A minibinder for a SLAP domain-containing protein

The starting design is a 63-residue minibinder that lays one of its strands alongside a strand of its target, a SLAP domain-containing protein from Companilactobacillus nodensis. All structures and outcomes here are predicted by a model, not measured in an experiment.

Target sequence: MYVGNNTYVRVYQNTLGELVNAHGSTVSRELKSSTDWKSDRAANINGEKYYRVATNEFVKASDVYEYSYDSPIVSTTKTTVVYDERGNAVSTQLPTNSSYKTDRYEMINGEKYYRIATDQFVKAEDVNL

Starting binder sequence: QLYGDPPKGYVQAFEDEKNDVPYFEKDDKYYKLLSKSGDVYKIKEISKSEFEKKRKEVYDDDN

Folding the sequences together gives this model.
């Protein structure tokens, strides 16, 4: 069953987005890592969730993250942890008393993560908006 | 194959596959491909109305 909603997705870094047609057959190409797509509907194909990104081309949901546009400026009040697109802490940290433009957020386990740079996120709870 | 490689910073929203023309969004603006020469893409800003009309045509024709 498909759901007709506009959804923005980005292919994870170091990941190719698997494409299938509406019948679940793999097409001969993939979506490149770190590219952004607008989907008009989700579908369950052979028990897995996919997003349609073109006529008869559906990208596997596990290869992308869904995001929403939102662009607050966030500010740090302490040395602040940075996360990748999957919510894993990376070695880079933000210095205290610093401000960052954001352009999107994703939800990971019910928590909102704002993107401050390519592939770099901060938890909304860790910063001032 | 263009939609596997949208221009940096653009969101590929759909493709008119019959004519091999992908359509893009960036910063609340809408675009379509005019031409491609190797890895160099020429794109044109279009109205939201034109964009949404084409998107509906492309997906409605598939149904």
């Amino acid at each position: 069953m498909y759901v007709g909603n506009n959804t923005y997705v980005r292919v994870y870094q170091n990941t190719l987005g698997e494409l299938v047609n509406a019948h679940g057959s793999t097409v001969s190409r993939e979506l490149k890592s770190s590219t952004d797509w607008k989907s008009d509907r989700a579908a369950n194909i052979n028990g897995e969730k996919y997003y349609r990104v073109a006529t008869n081309e559906f990208v596997k949901a596990s290869d992308v993250y869904e995001y929403s546009y939102d662009s607050p400026i966030v500010s740090t009040t302490k040395t602040t942890v940075v996360y990748d697109e999957r919510g894993n802490a990376v070695s880079t940290q933000l210095p205290t008393n610093s401000s960052y433009k954001t352009d999107r957020y994703e939800m990971i386990n019910g928590e909102k993560y704002y993107r401050i740079a390519t592939d770099q996120f901060v938890k909304a709870e860790d910063v001032n908006l | 194959q263009l939609y596997g490689d949208p221009p940096k910073g653009y969101v590929q929203a759909f493709e008119d596959e019959k004519n091999d023309v992908p359509y893009f969004e960036k910063d609340d603006k809408y675009y379509k491909l005019l031409s491609k020469s190797g890895d160099v893409y020429k794109i044109k800003e279009i109205s939201k109305s034109e964009f949404e009309k084409k998107r509906k045509e492309v997906y409605d024709d598939d149904n």

At the centre, binder Q12 makes backbone hydrogen bonds with target D36 and K38, flanked by binder V11 and A13. In the binder's opening loop, Y3 rests on target R29, D5 forms a salt bridge with target K32, and P6 lies against target T35 and W37. Binder E25 reaches target Y8 and K38 from a second strand, while a helix brings in binder R55 and Y59. Each design is compared with the reference, the best design so far, which is initially this one.

Q12A leaves predicted binding about the same, and the reference stays. Alanine keeps the hydrogen bonds to target D36 and K38 and still touches target W37. Strands pair through their backbones, which probably explains why most of the glutamine side chain is dispensable.

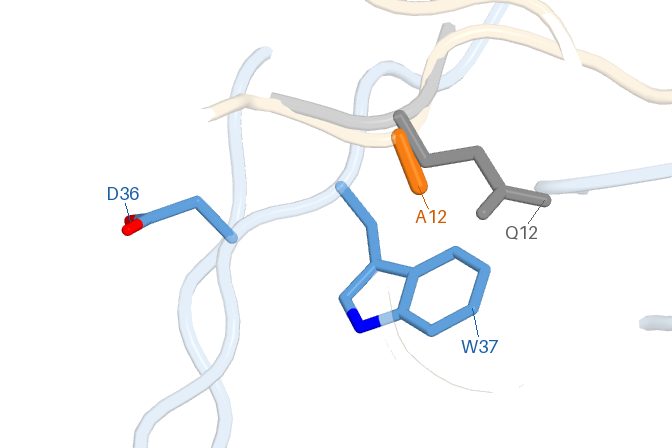
Q12A beside target D36 and W37, with the old side chain gray, the new one orange and target residues blue. Only one of the repeated predictions is pictured each time, with dashes for its possible hydrogen bonds; the text goes by what most predictions agree on, which may be fewer bonds.

Q12H, A13S and E17S together make a poorer predicted binder. H12 preserves the strand pairing, and S13 still meets target K38. S17 removes a negative charge near target E57 and only grazes target T55. Relieving that repulsion would ordinarily help, so the contacts do not explain the loss.

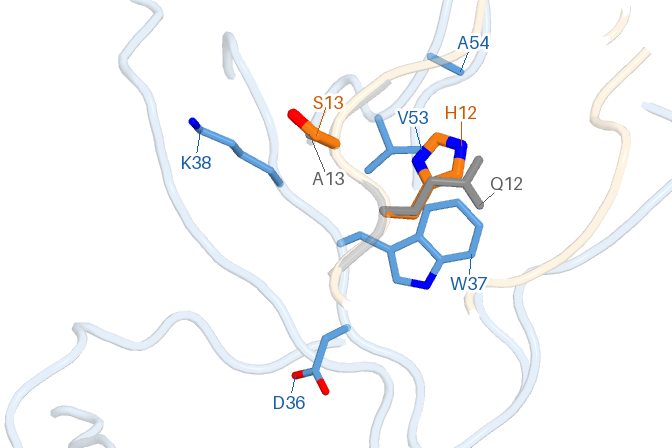
Q12H and A13S with target D36, W37 and K38.

Y3E, Y10R and R55Q bring a large predicted loss. In the reference, the Y3 ring lies against target R29, Y10 brushes target D36, and R55 hydrogen-bonds to target N6 while leaning on target K38. Glutamate near R29 and arginine near D36 look complementary on paper, yet the model can no longer place the binder reliably.

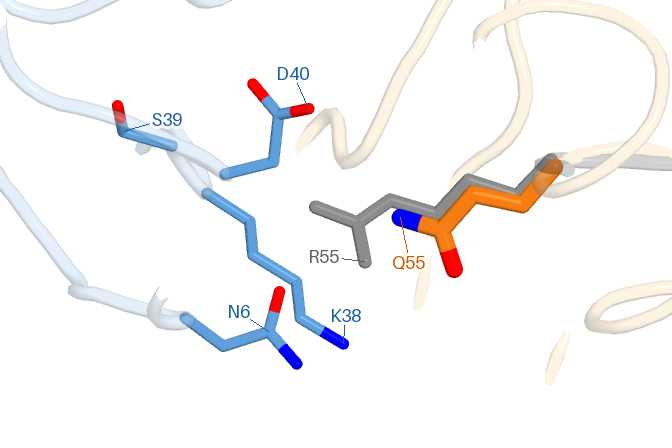
R55Q among target N6, K38, S39 and D40.

With Q1Y, G4E and Y10N, the design is much less likely to bind, by the model. The original contacts are all light: Q1 with target R29, G4 with target R29 and W37, and Y10 with target D36. The new arrangement is uncertain. Glycine allows turns that other residues resist, so G4E may disturb the loop, though its effect is not isolated.

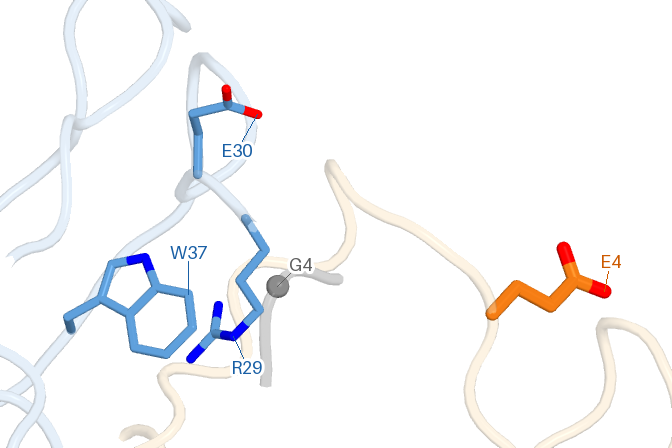
G4E laid onto the reference pose, near target R29, E30 and W37.

G4A, F14Y and F51Y are predicted to diminish binding sharply. F14 and F51 only skim target V53 and K38, respectively, and each gains just a hydroxyl, while G4 gains a methyl. Even so, no dependable complex emerges. The loop may need glycine, or the hydroxyls may upset the binder's own packing.

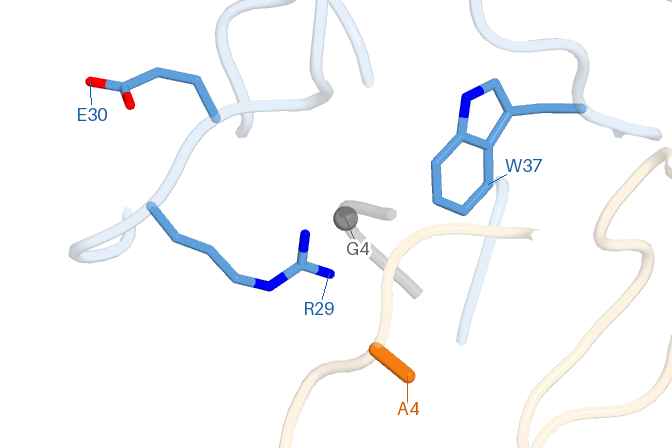
G4A overlaid on the reference pose, with target R29, E30 and W37.

Y59I on its own is a predicted loss. The tyrosine spreads across target D40, R52, A54 and T55, whereas the shorter isoleucine reaches only D40. Binder R55 also slips off target K38, although binder E17 picks up target T55. In this setting, the reduced packing along the helix plausibly accounts for the result.

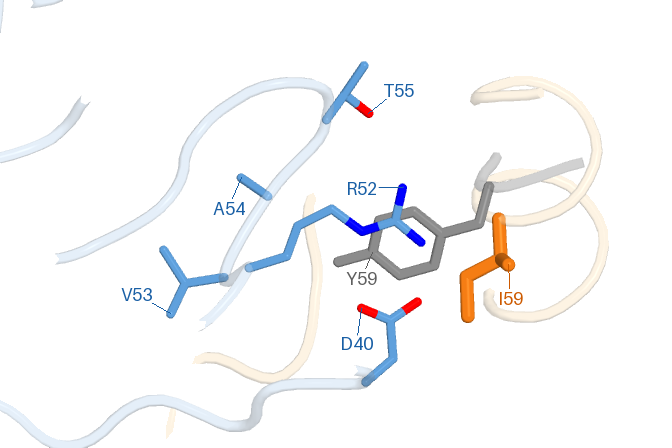
Y59I facing target D40, R52, A54 and T55.

Combining P6S, E15Q and D62N gives a far poorer predicted binder. P6 normally sits against target T35 and W37, while E15 lightly touches target T55 and D62 skirts target R52 and T55. Where their replacements settle is unclear. Proline both stiffens a loop and fits well against an aromatic ring, and serine may give up both advantages.

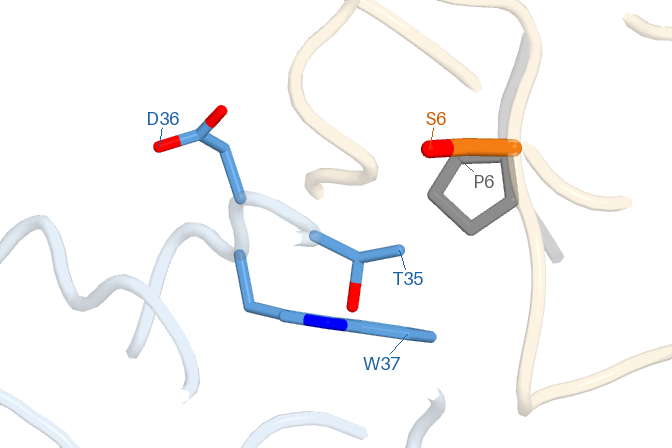
P6S next to target T35, D36 and W37.

G4D, P6S and E52Q produce a steep predicted loss. E52 has only marginal contact with target K38, but the other substitutions both alter the loop beside target W37. The model finds no convincing way to dock this design. A changed loop shape is a reasonable suspicion, though no single substitution can be blamed.

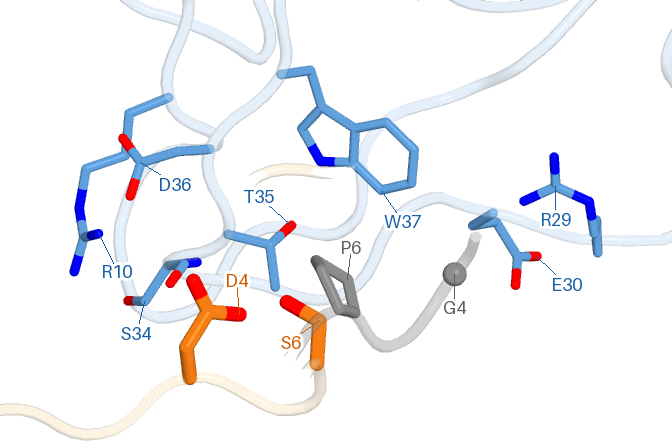
G4D and P6S laid onto the reference pose, near target R29, T35 and W37.

F14V, P22A and Y59I make a better predicted binder, and all three carry forward into the new reference. V14 loses a faint contact with target V53, position 22 has no steady target contact before or after, and I59 again meets only target D40. The gains appear elsewhere. Binder E15 forms a salt bridge with target R29 and a backbone hydrogen bond with target T55, while binder D5 trades its salt bridge to target K32 for a hydrogen bond to that residue's backbone. Since Y59I alone is a loss, one or both of its companions probably change how the binder settles.

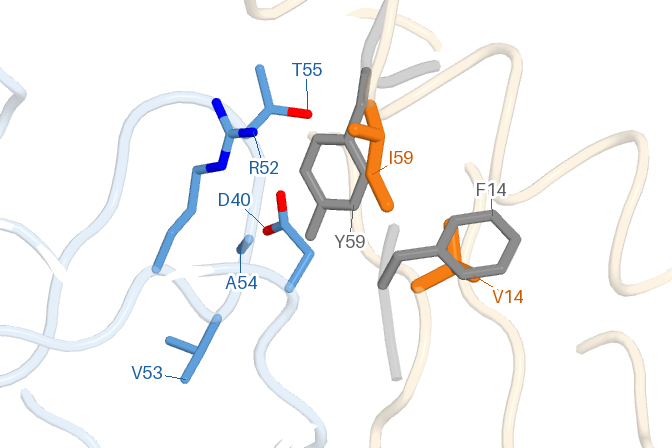
Y59I and F14V with target D40, R52, V53, A54 and T55.

R55W, I59N and D62E are predicted to diminish binding greatly. In the new reference, D62 forms a salt bridge with target R52, rests against target T55 and hydrogen-bonds to the backbone of target N56. Glutamate keeps the charge but may be too long for that fit. The design also replaces the R55 side chain that bonds to target N6 and makes position 59 polar, and its placement is unresolved.

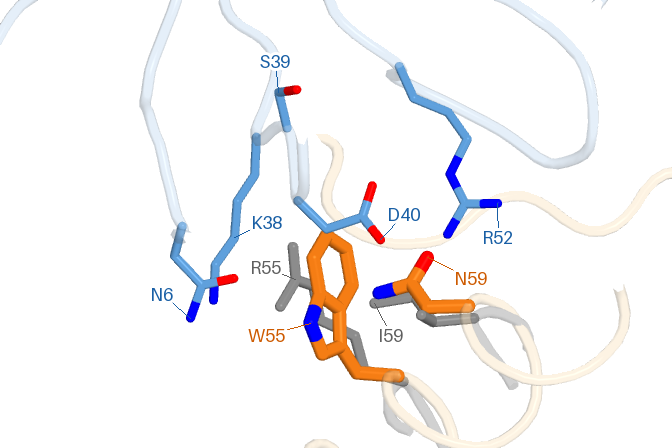
R55W and I59N near target N6, K38, D40 and R52.

A design with Y3H, R55M and I59F is far less likely to bind, by the model. Y3 in the reference hydrogen-bonds to target R29 and E57, R55 bonds to target N6, and I59 touches target D40. Histidine has less reach than tyrosine, and methionine lacks arginine's hydrogen-bond donors. Either could matter, as could the bulkier F59, but the new contacts are too uncertain to tell.

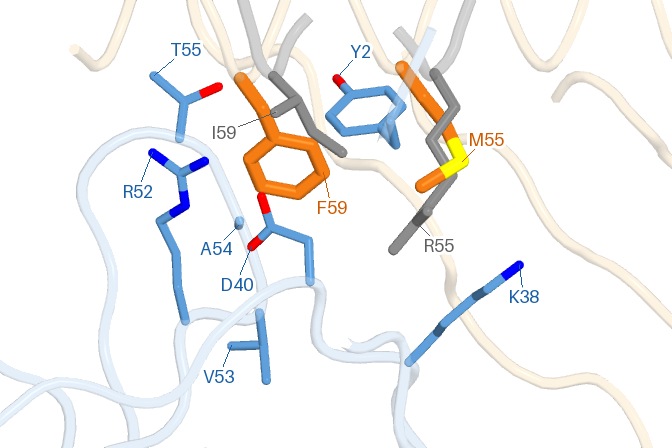
I59F and R55M beside target K38, D40, R52 and T55.

F51I, R55Y and D62S amount to a large predicted loss. F51 hardly reaches target K38, while R55 lies against it and D62 pairs with target R52. Serine cannot supply that salt bridge, which may loosen the helix's hold, although the model offers no trustworthy arrangement to check this against.

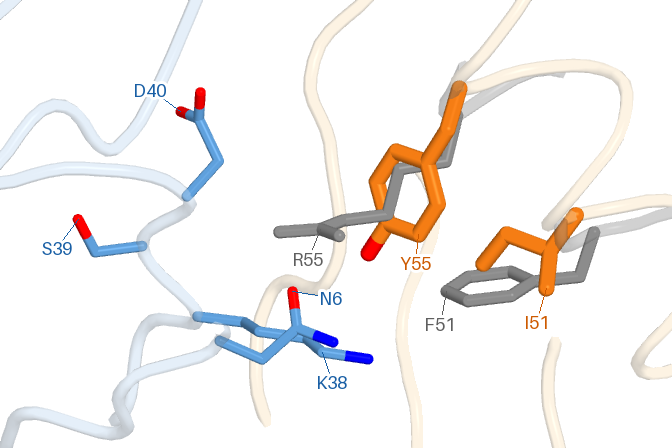
R55Y and F51I overlaid on the reference pose, with target N6, K38 and D40.

V21T is predicted to boost binding, and this design becomes the reference. Neither residue makes steady contact with the target from this spot on the second strand. Threonine keeps valine's branched, strand-friendly shape while exchanging a methyl for a hydroxyl. Elsewhere, binder D5 gains contact with target W37, and binder Y3 lets go of target R29 and loses its hydrogen bond to target E57. The benefit appears indirect, and these shifts do not clearly explain it.

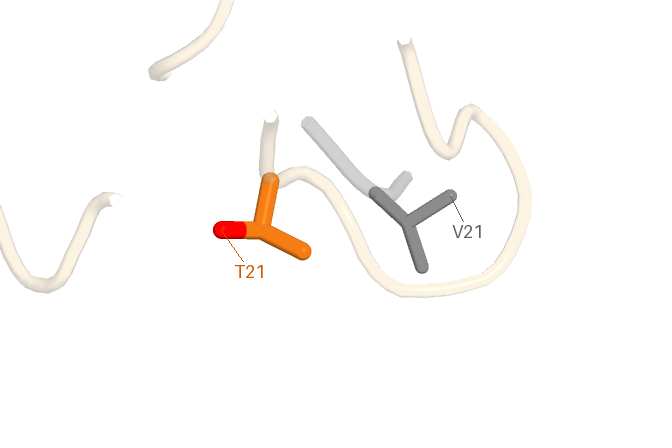
V21T, with no target residue close enough to be drawn.

D5N, Q12A and R55Y yield a poorer predicted binder. N5 keeps the hydrogen bond to the backbone of target K32 but leaves target W37, and A12 maintains the strand pairing. Y55 lies against target K38 without arginine's repulsion and bonds to the backbone of target D40. Binder Q1 also gains target R29. However, binder E15 leaves target A54 and binder D62 loses a backbone hydrogen bond to target R52, so scattered losses may outweigh the gains.

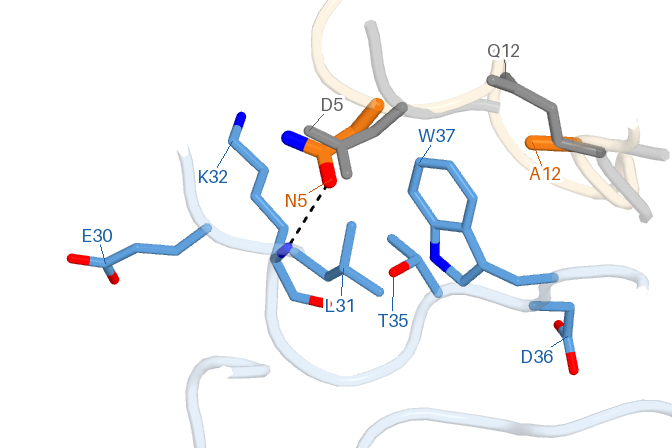
D5N and Q12A with target K32, D36 and W37.

Q12V, E25D and R55K lead to a large predicted loss. In the reference, E25 hydrogen-bonds to target Y8 and forms a salt bridge with target K38, and the shorter aspartate may not reach them. Valine adds branching beside target W37, while lysine keeps a positive charge near K38. With the binder's position now in doubt, these effects cannot be separated.

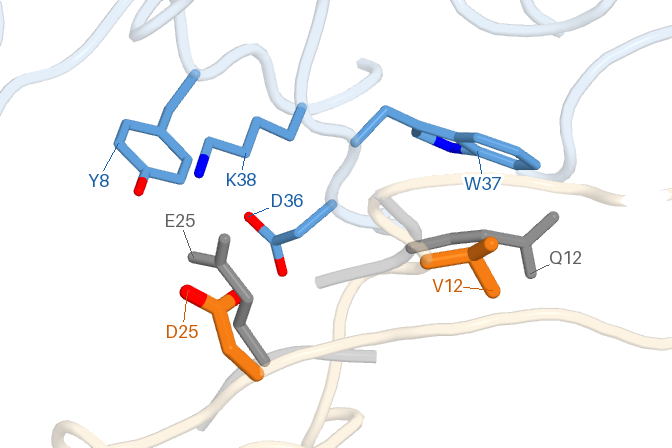
Q12V and E25D laid onto the reference pose, near target Y8, D36, W37 and K38.

With Q12A, T21V and I59Y, the design is less likely to bind, by the model. A12 keeps the strand pairing, and Y59 covers target D40, R52 and A54, adding backbone hydrogen bonds with target R41 and R52. Binder Y3 and E15 gain contacts too, but target R29 loses its links to binder G4 and E15, and binder D5 leaves target W37. Undoing V21T probably contributes, and the broader contact at position 59 evidently does not make up the difference.

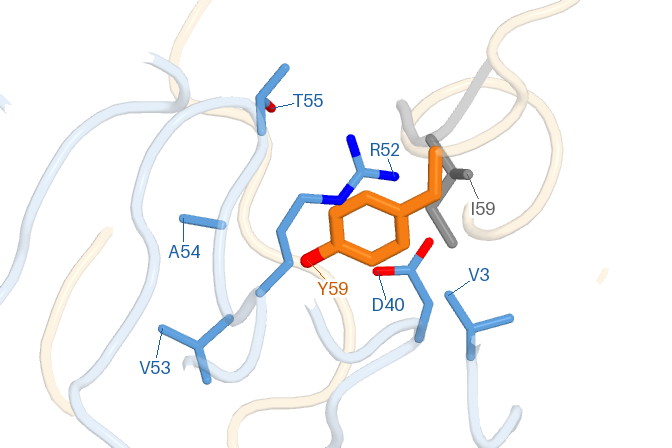
I59Y against target D40, R52, A54 and T55.

P6N, Q12Y and R55W make a much poorer predicted binder. The proline against target T35 and W37 disappears, and large aromatic side chains replace those that touched target W37 and K38. The model cannot settle on a bound arrangement. A looser loop or crowding near the paired strands could be responsible.

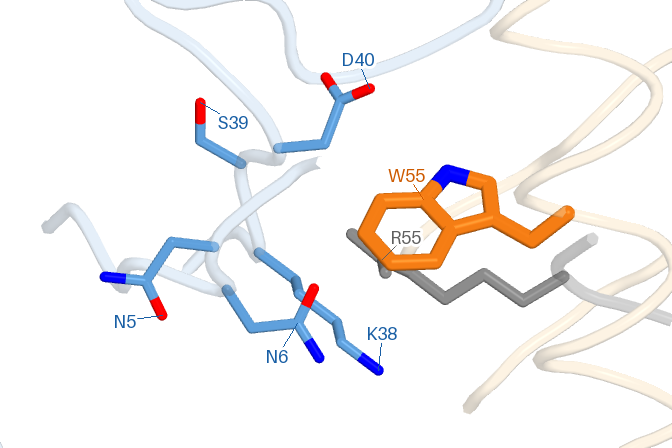
R55W near target N5, N6, K38 and D40.

The best design overall carries F14V, V21T, P22A and Y59I. It is a far better predicted binder than the start, and its interface is modelled with confidence.

Final binder sequence: QLYGDPPKGYVQAVEDEKNDTAYFEKDDKYYKLLSKSGDVYKIKEISKSEFEKKRKEVIDDDN

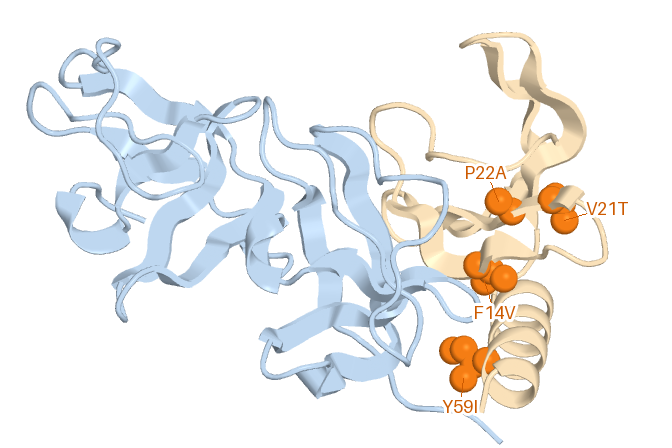
The whole final complex, with the target pale blue, the binder pale orange and side chains that differ from the start as orange spheres.

The predictions favor a binder strand paired with the backbone of target D36 and K38, with a compact nonpolar V11 against target Y8 and W37. Binder position 12 accepts glutamine or alanine. Around this core, they favor acidic side chains facing the target's basic ones: binder E15 with target R29, E25 with target K38, and D62 with target R52. In the binder's loop, G4 offers its backbone to target R29, D5 bonds to the backbone of target K32, and P6 rests on target W37.

Away from the interface, the model prefers threonine to valine at binder position 21. Isoleucine at 59 is favored in the company of V14 and A22, but not alone. The predictions argue against replacing binder G4, P6, E25, R55 or D62: every design that does so is a predicted loss, although each also carries other substitutions, so the individual cost of those replacements remains uncertain.